# Building a minibinder against ribosome-binding factor A

Our target is ribosome-binding factor A from an unclassified member of the Bdellovibrionales, a protein that helps the small ribosomal subunit mature. The chain we work with may be only one domain of it.

Target sequence: MTVSRRVQRVEKELQHIVAKYLVRGYKGRLRGLVSVSRVESNPKLRTAKVYVSIMGSDEDRDASLESLKDHLHDIQAHVSEQLRMKYVPRISIVLDEGLHRLLRVESLLRDISLEKKSTDQNDSDEE

The binder is a minibinder of 94 residues, and this is where it begins.

Starting design: DDDDDLVIVVDRVIPIGDGEPEFSLSDLLANARIISVEPGPEDNTFSVAFIANVGGVTILIAANVIARPGYSRRRVRRLLRRQFRRLRRRARRR

Predicted starting complex, target first:
């Protein structure tokens, strides 16, 4: 993957902006456990696909997807307000139901402090 | 009826060991156990790690969870466990 650092930063920003809005401020109703799985923008940042997973019953998924589509204009407006860019990408919602093929990871756990807790060699030696 | 209290933002999906399994996020979470729930970098956000075994491969999931204002770490953990149980129960009916 060769997505530029600027595009990657905007994609992550959009992911969080949308997720925060869905928890607070969103006027629609959401059912099921909702995940904003990723955001995929084109290289010029004119469009952005926001991939969502809705985990629950088929009824939950259908209701939540309909809600997101019905309130897309509100989501777009919120993104435009929060994102400090001259041109804000046009948002679309895509349901993420596909299978994912895992990539082997060389050790990207530093964002999670799990490994630091399993070793007890250097207790209480920090300042 | 409390389904919109949380939204998950998946950060990383990390396989541990050999193998390249295919899965949906729903299947992954239905088999997941929560390892940790820690405060996130912003208010009402939490850094969450959970672990699942799918297709004989252990998978670590790092996520940020956005919660309603005022939710404690403990309440977020409890809500996540409830949702995972619902997903697991649904998967067993197949």
């Amino acid at each position: 993957m060769t997505v530029s650092r600027r595009v990657q930063r905007v994609e992550k920003e959009l992911q969080h902006i949308v997720a925060k809005y869905l928890v607070r401020g969103y006027k629609g109703r959401l059912r099921g456990l909702v995940s904003v799985s990723r955001v995929e923008s084109n290289p010029k940042l004119r469009t952005a696909k926001v991939y969502v997973s809705i985990m629950g019953s088929d009824e939950d998924r259908d209701a939540s997807l309909e809600s997101l589509k019905d309130h897309l204009h509100d989501i777009q407006a919120h993104v435009s307000e929060q994102l400090r860019m001259k041109y804000v990408p046009r948002i679309s919602i895509v349901l993420d139901e596909g299978l994912h093929r895992l990539l082997r990871v060389e050790s990207l756990l530093r964002d999670i402090s799990l490994e630091k807790k399993s070793t007890d060699q250097n207790d209480s030696d920090e300042e | 009826d409390d389904d919109d209290d949380l939204v998950i933002v998946v950060d990383r999906v990390i396989p541990i060991g050999d193998g390249e399994p295919e899965f949906s996020l729903s299947d992954l979470l239905a088999n997941a156990r929560i390892i940790s729930v820690e405060p996130g970098p912003e208010d009402n956000t939490f850094s969450v790690a959970f672990i699942a075994n799918v297709g004989g491969v252990t998978i670590l999931i790092a996520a940020n969870v956005i919660a309603r204002p005022g939710y404690s770490r403990r309440r977020v953990r409890r809500l996540l466990r409830r949702q995972f149980r619902r997903l697991r129960r649904r998967a067993r009916r197949r």

Let's look at the site. On the target, one helix offers Gln15, His16, Ala19, Lys20 and Val23, a mixed face with a nonpolar stripe. Beside it runs the strand from Leu33 to Val36, and further along come Met55 and the strand from Leu99 to Leu102. Arginines sit around the edges, among them Arg24, Arg31, Arg101 and Arg104.

The binder meets this surface mainly with two strands. Strand 1 pairs through its backbone with target Val34 and Val36, and strand 2 pairs with target His100. Helix 1 and helix 2 cover Met55 and Leu33, while binder Glu20 and Glu42 form salt bridges with target Arg101 and Lys20.

One caution before we begin: both the structures and the outcomes here are computer predictions judged at the interface, not measurements. Each variant is compared with the reference, meaning the best design so far.

## S24G

We start in strand 2 of the binder, at Ser24, which only grazes target Gly98 and Leu99. The replacement is glycine, which takes away the small polar side chain.

This variant underperforms the reference in silico, so the starting design stays. The model gives no trustworthy placement for Gly24, so there are no new contacts to read. Perhaps the lost side chain matters, though Ser24 had little contact to lose.

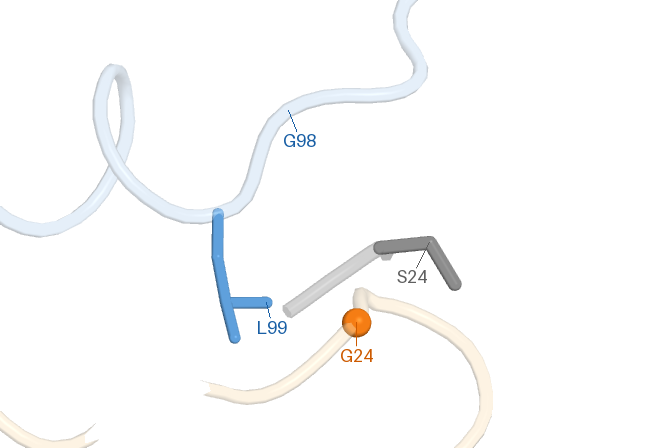
S24G in close-up, with the old side chain in gray, the new residue in orange and target Gly98 and Leu99 in blue. In every panel, a dashed line is a polar contact in that particular model; only those that persist from model to model count as bonds in the text.

## L6G

Now strand 1. Binder Leu6 lightly touches target Val23 and Val34, and again the replacement is glycine.

The variant is predicted to bind far more weakly, and the reference is unchanged. The prediction doesn't settle on a dependable pose. Glycine removes a nonpolar side chain and loosens the backbone, which may unsettle the strand; the light contacts alone don't explain so large a drop.

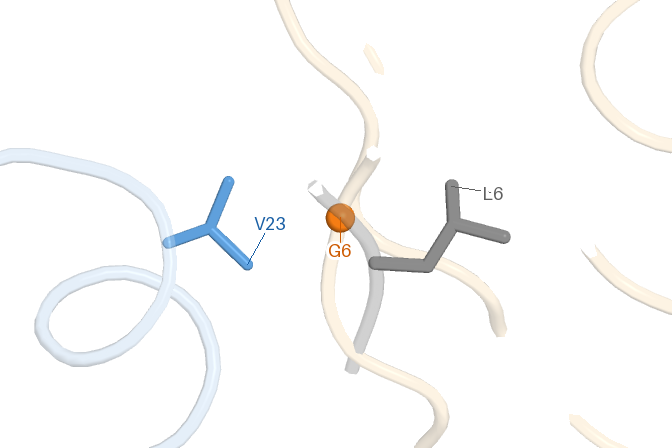
L6G in close-up beside target Val23, with the variant laid onto the earlier design's pose.

## D3E/P15V

Two replacements arrive together. In a binder loop, Asp3 lies against target Arg31 and Gly32, and its side chain hydrogen-bonds to the backbone of Gly32. In strand 1, Pro15 rests on target Leu102. Asp3 becomes glutamate, which keeps the charge but is longer, and Pro15 becomes valine.

Computed binding is much poorer than the reference's, which therefore stays. Neither new residue can be placed with confidence. The contacts don't tell us which replacement does the harm.

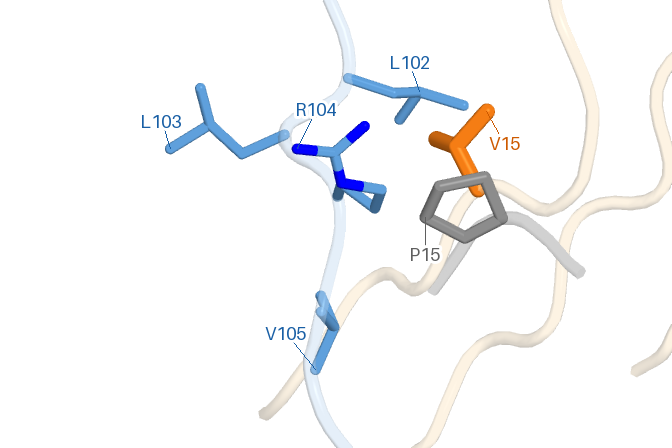
P15V in close-up with target Leu102, Leu103, Arg104 and Val105, the variant laid onto the earlier design's pose.

## V9F

Binder Val9, in strand 1, sits against target Gln15. The replacement is phenylalanine: still nonpolar, but much larger and aromatic.

This one is expected to be a far weaker binder, and we keep the reference. No reliable pose emerges for Phe9. A plausible reason is size, with the ring too bulky for this stretch of strand against the helix.

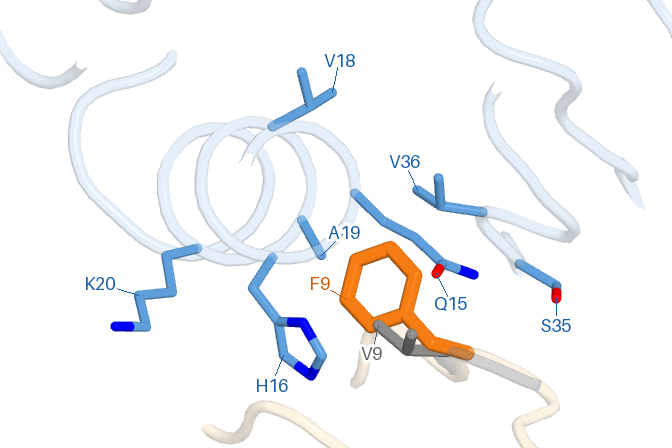
V9F in close-up with target Gln15, His16, Val18, Ala19, Lys20, Ser35 and Val36, the variant laid onto the earlier design's pose.

## S24Q

Back to binder Ser24, with its faint contact to target Gly98 and Leu99. This time the replacement is glutamine, longer and still polar.

The variant outperforms the reference in silico and becomes the new reference. The side chain of Gln24 now hydrogen-bonds to the backbone of target Glu97 and lies against that residue. Elsewhere, binder Asp18 gains a salt bridge with target Arg104, while Leu25 loses its contact with Met55. The likely benefit is reach: glutamine is long enough to find a polar partner that serine doesn't meet.

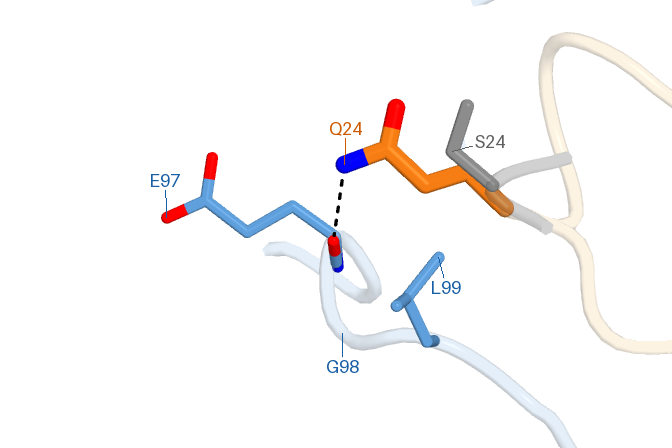
S24Q in close-up with target Glu97, Gly98 and Leu99.

## P21G/Q24Y

From here the reference carries Gln24, with the hydrogen bond we have just seen. It becomes tyrosine. At the same time Pro21, also in strand 2, becomes glycine; Pro21 pairs through its backbone with target Leu102 and rests against it.

The pair is predicted to bind much more tightly, and it becomes the reference. Tyr24 gives up the hydrogen bond but covers both Glu97 and Leu99 of the target. Gly21 keeps the backbone pairing with Leu102 and loses the side-chain contact. The whole pose shifts too, and binder Glu22 now touches Leu99. Tyrosine's broad aromatic ring may suit Leu99, but nothing here separates its share from that of Gly21.

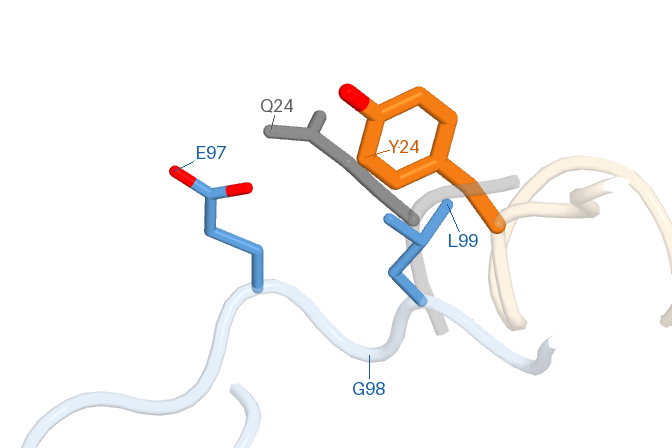
Q24Y in close-up with target Glu97, Gly98 and Leu99.

## I8L/V9I

Next, two neighbors in strand 1. Binder Ile8 rests on target Leu33 and pairs through its backbone with Val34 and Val36. Val9 has only marginal contact with Gln15, Ala19, Ser35 and Val36. Ile8 becomes leucine and Val9 becomes isoleucine, both modest nonpolar changes.

The double variant is predicted to improve binding, and we carry it forward as the reference. Leu8 keeps the backbone pairing and now touches Ser35 as well as Leu33. Ile9 settles against Gln15, His16 and Ala19. The slightly larger Ile9 probably fills space along the helix, though the two replacements can't be credited separately.

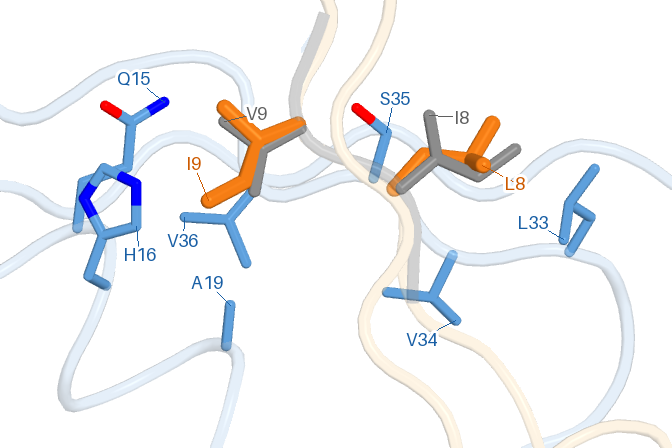
I8L and V9I in close-up with target Gln15, His16, Ala19, Leu33, Val34, Ser35 and Val36.

## E22V/I66F

Binder Glu22, in strand 2, forms a salt bridge with target Arg101 and touches Leu99. Binder Ile66, in strand 5, lies against target Lys20 and Val23. Here Glu22 becomes valine and Ile66 becomes phenylalanine.

The variant is expected to be a weaker binder than the reference, which stays. Val22 still touches Leu99 and Arg101, but the salt bridge is gone. Phe66 spreads over His16, Ala19, Lys20 and Val23. Losing a negative charge opposite an arginine is the likelier cost, but this pair alone can't prove it.

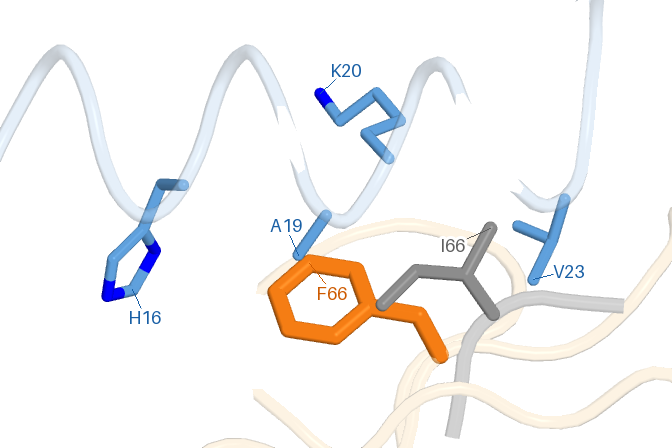
I66F in close-up, from the variant that also carries E22V, with target His16, Ala19, Lys20 and Val23.

## I66F

Here is the same phenylalanine by itself, with binder Glu22 left in place. Ile66 again starts out against target Lys20 and Val23.

The prediction is essentially level with the reference, so the reference doesn't move. Phe66 gains His16 and Ala19, keeps Lys20 and gives up Val23. Its added contact seems to be offset by what is lost. The comparison also suggests that E22V accounts for the drop in the previous variant.

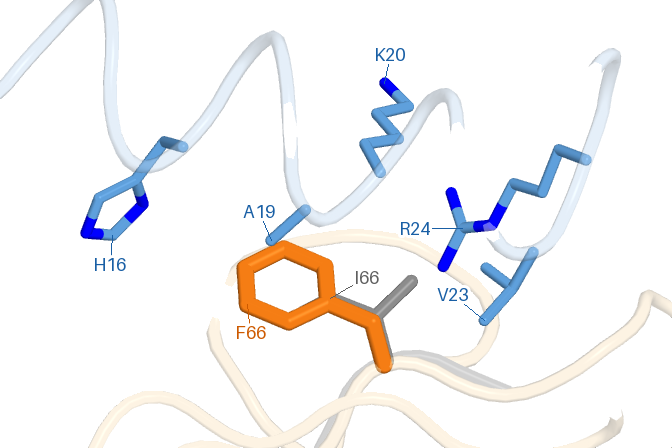
I66F on its own in close-up, with target His16, Ala19, Lys20, Val23 and Arg24.

## D5L/I66F

Phe66 returns, now with a partner. Binder Asp5, in a loop, hardly meets target Val23, and it becomes leucine.

In silico this variant performs about as well as the reference, which we keep. Leu5 now touches target Val23 and Leu30, as its nonpolar character would suggest, and Phe66 covers His16, Ala19, Lys20 and Val23. Meanwhile, binder Asp3 loses its contact with Arg31. More nonpolar contact brings no predicted gain here.

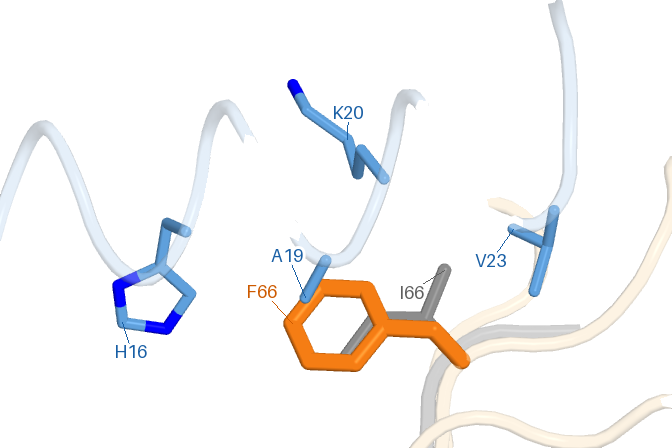
I66F in close-up, from the variant that also carries D5L, with target His16, Ala19, Lys20 and Val23.

## F23K/L29M

Binder Phe23, in strand 2, pairs through its backbone with target His100 and rests on Leu102. Leu29, in helix 1, sits against target Met55. Phe23 becomes lysine and Leu29 becomes methionine.

Predicted binding is severely impaired, and the reference holds. Met29 still touches Met55. Lys23 pairs with Leu99 instead of His100, the pose shifts, and the contacts of binder Val13 with His100 and Pro15 with Leu102 disappear. A charged lysine is probably a poor substitute for an aromatic ring beside Leu102, although L29M may contribute.

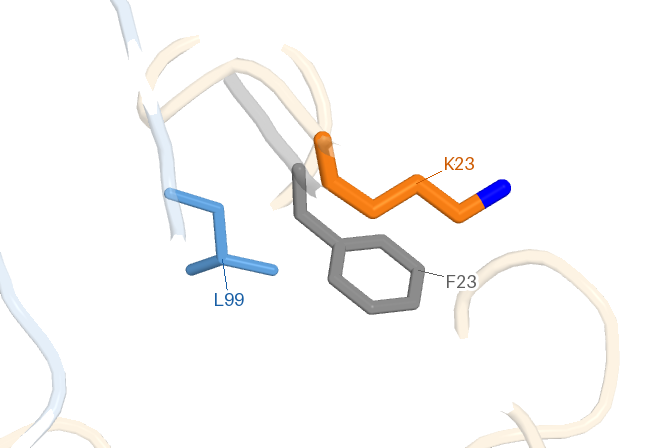
F23K in close-up with target Leu99, the old binder laid onto the new pose.

## E42Q

In a loop, binder Glu42 forms a salt bridge with target Lys20. Glutamine has nearly the same size but no charge.

The variant is predicted to bind about as well as the reference, which stays. Gln42 keeps a hydrogen bond to Lys20, and binder Ile66 picks up Ala19. The remaining polar contact may be enough to make up for the lost charge.

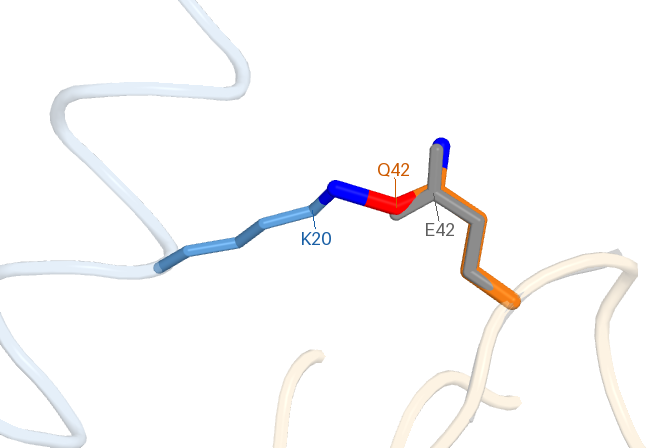
E42Q in close-up with target Lys20.

## V13A/L29Q

Binder Val13, in strand 1, touches target His100 and Leu102, and Leu29 again covers Met55. Val13 shrinks to alanine while Leu29 becomes the polar glutamine.

This variant is expected to be a much weaker binder, so the reference remains. Neither residue has a dependable placement. Both replacements reduce nonpolar surface, which may be the problem, but their effects can't be separated.

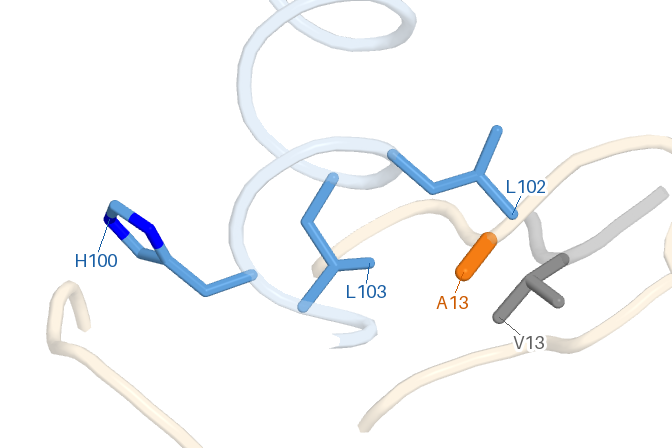
V13A in close-up with target His100, Leu102 and Leu103.

## E22Y/P69H

Glu22 comes up again, with its salt bridge to target Arg101 and its contact with Leu99. Tyrosine replaces it. In a nearby loop, Pro69 rests on target Arg24 and becomes histidine.

The pair falls far below the reference in silico, and the reference is kept. Neither Tyr22 nor His69 holds a lasting contact with the target. Losing the negative charge near Arg101 may again matter, but P69H could share the blame.

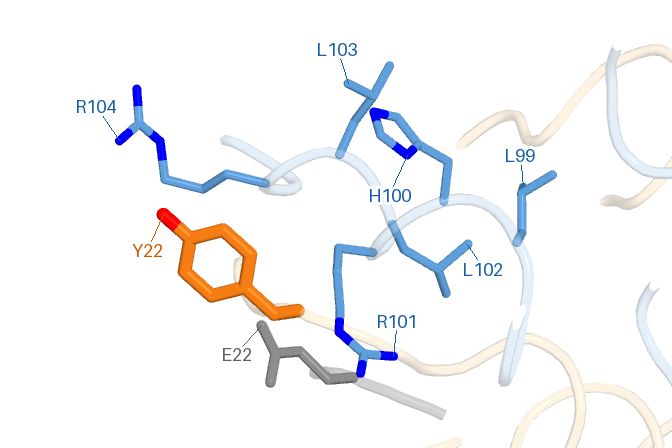
E22Y in close-up with target Leu99, His100, Arg101, Leu102, Leu103 and Arg104.

## Q83Y

In helix 2, binder Gln83 lies against target Leu33. The single replacement is tyrosine, larger and aromatic.

It is predicted to bind far more weakly, leaving the reference in place. Tyr83 still touches Leu33, yet binder Leu8 loses that same residue and Val13 loses Leu102. The bulkier side chain may be crowding its neighbors.

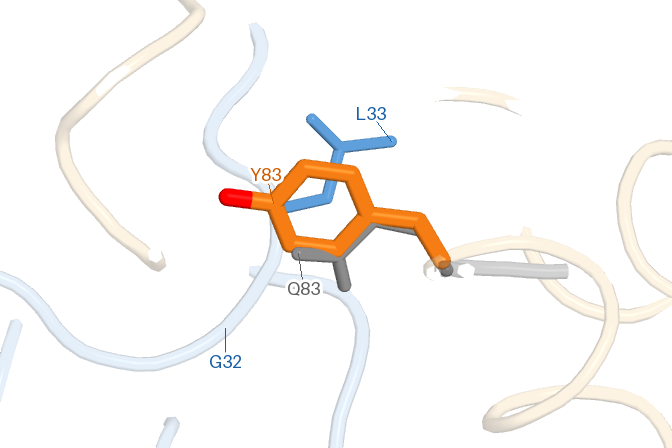
Q83Y in close-up with target Gly32 and Leu33.

## P15L/Y24S

Binder Pro15 sits on target Leu102, and Tyr24 covers Glu97 and Leu99. Pro15 becomes leucine, and Tyr24 goes back to the serine of the starting design.

Computed binding drops sharply, and the reference stands. Leu15 keeps its contact with Leu102, while Ser24 merely brushes Gly98 and Leu99. Losing the large aromatic side chain is a reasonable suspect, but P15L is not cleared.

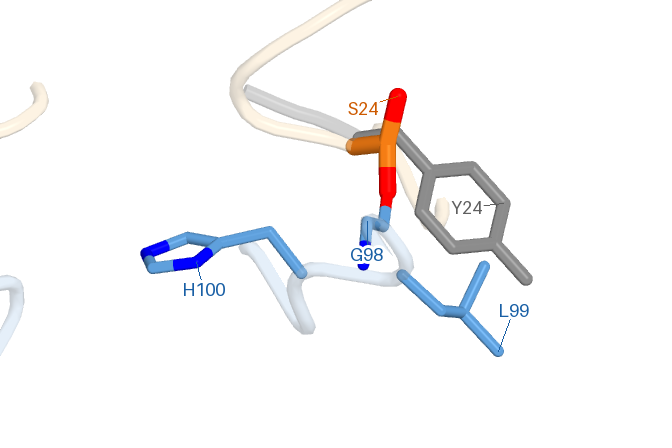
Y24S in close-up with target Gly98, Leu99 and His100, the old binder laid onto the new pose.

## L8A/F23Y

Binder Leu8 touches target Leu33 and Ser35 within its paired strand, and Phe23 rests on Leu102. Leu8 becomes alanine; Phe23 becomes tyrosine, which adds a hydroxyl.

The model expects a far weaker binder, and the reference is retained. Neither new residue is placed reliably. Alanine offers much less nonpolar surface to Leu33, a possible reason, but the effect of F23Y can't be split off.

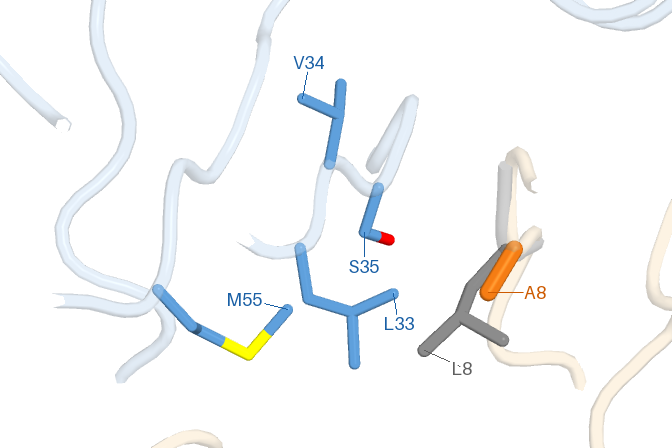
L8A in close-up with target Leu33, Val34, Ser35 and Met55, the variant laid onto the earlier design's pose.

## L25K/I66L

At the start of helix 1, binder Leu25 touches target Met55 and Gly98 and pairs through its backbone with Gly98. Ile66 lies against Lys20 and Val23. Leu25 becomes lysine and Ile66 becomes leucine.

Binding is predicted to be greatly impaired, so the reference is unchanged. No confident arrangement appears for either residue. A charge placed near Met55 is the likelier fault, since I66L is a mild change, but the pair leaves that open.

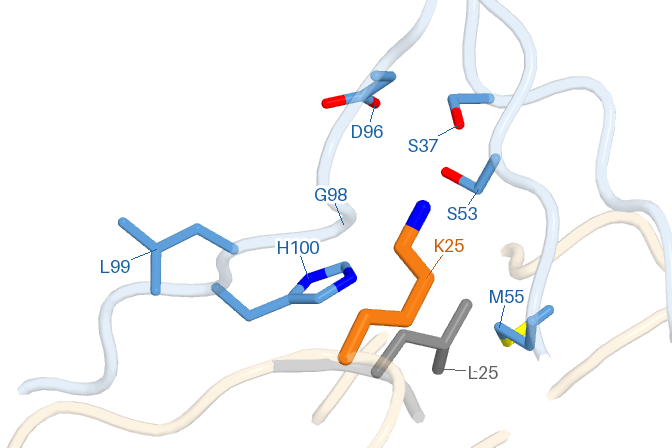
L25K in close-up with target Ser37, Ser53, Met55, Asp96, Gly98, Leu99 and His100, the variant laid onto the earlier design's pose.

## A62T

Binder Ala62, in strand 5, has no lasting contact with the target. Threonine is a little larger and polar.

The variant comes out level with the reference, which is kept. Thr62 makes no steady contact either, which fits the absence of any clear change, although binder Ile66 gains Ala19.

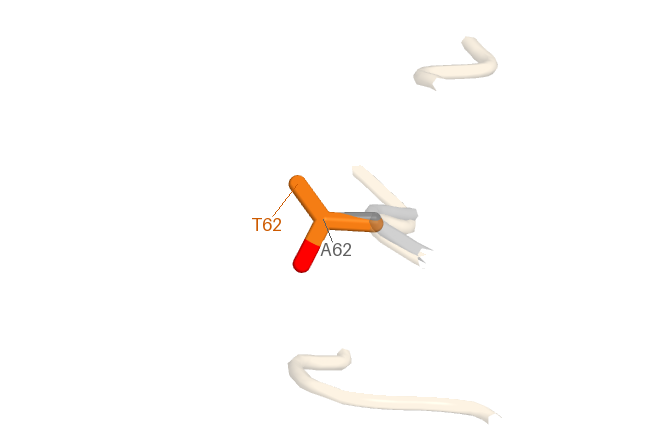
A62T in close-up, where no target residue is close enough to be drawn.

## The design we end with

The best design is therefore the I8L/V9I variant, which also carries P21G and Tyr24. It is predicted to bind far more tightly than the starting design.

Final design: DDDDDLVLIVDRVIPIGDGEGEFYLSDLLANARIISVEPGPEDNTFSVAFIANVGGVTILIAANVIARPGYSRRRVRRLLRRQFRRLRRRARRR

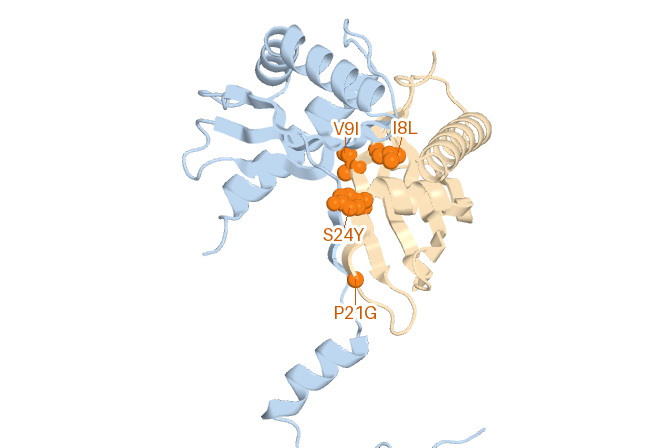
The whole final complex, with the target in pale blue, the binder in pale orange and the side chains that differ from the start as orange spheres.

## What this target wants from a binder

The predictions favor a binder that pairs two strands with the target and fills the space between them with well-sized nonpolar side chains. In strand 1, position 8 suits leucine against Leu33, and position 9 suits isoleucine against the helix, whereas phenylalanine there is costly. Leu6 also deserves to stay, since glycine does badly.

In strand 2, position 24 rewards reach: glutamine beats serine, and tyrosine, arriving with P21G, does better still. Position 22 favors glutamate facing Arg101. Phe23 looks worth keeping beside Leu102, though both of its replacements were tested in pairs. The same doubt covers Val13, Pro15, Leu25 and Leu29, where nonpolar side chains remain the safer choice.

Some positions are forgiving. Ile66 tolerates phenylalanine, Glu42 tolerates glutamine, and Ala62 tolerates threonine. Gln83 does not accept tyrosine. So the things to avoid are glycine in place of strand side chains at positions 6 and 24, oversized rings at positions 9 and 83, and the loss of negative charge opposite Arg101. Extra contact by itself is no promise of tighter predicted binding.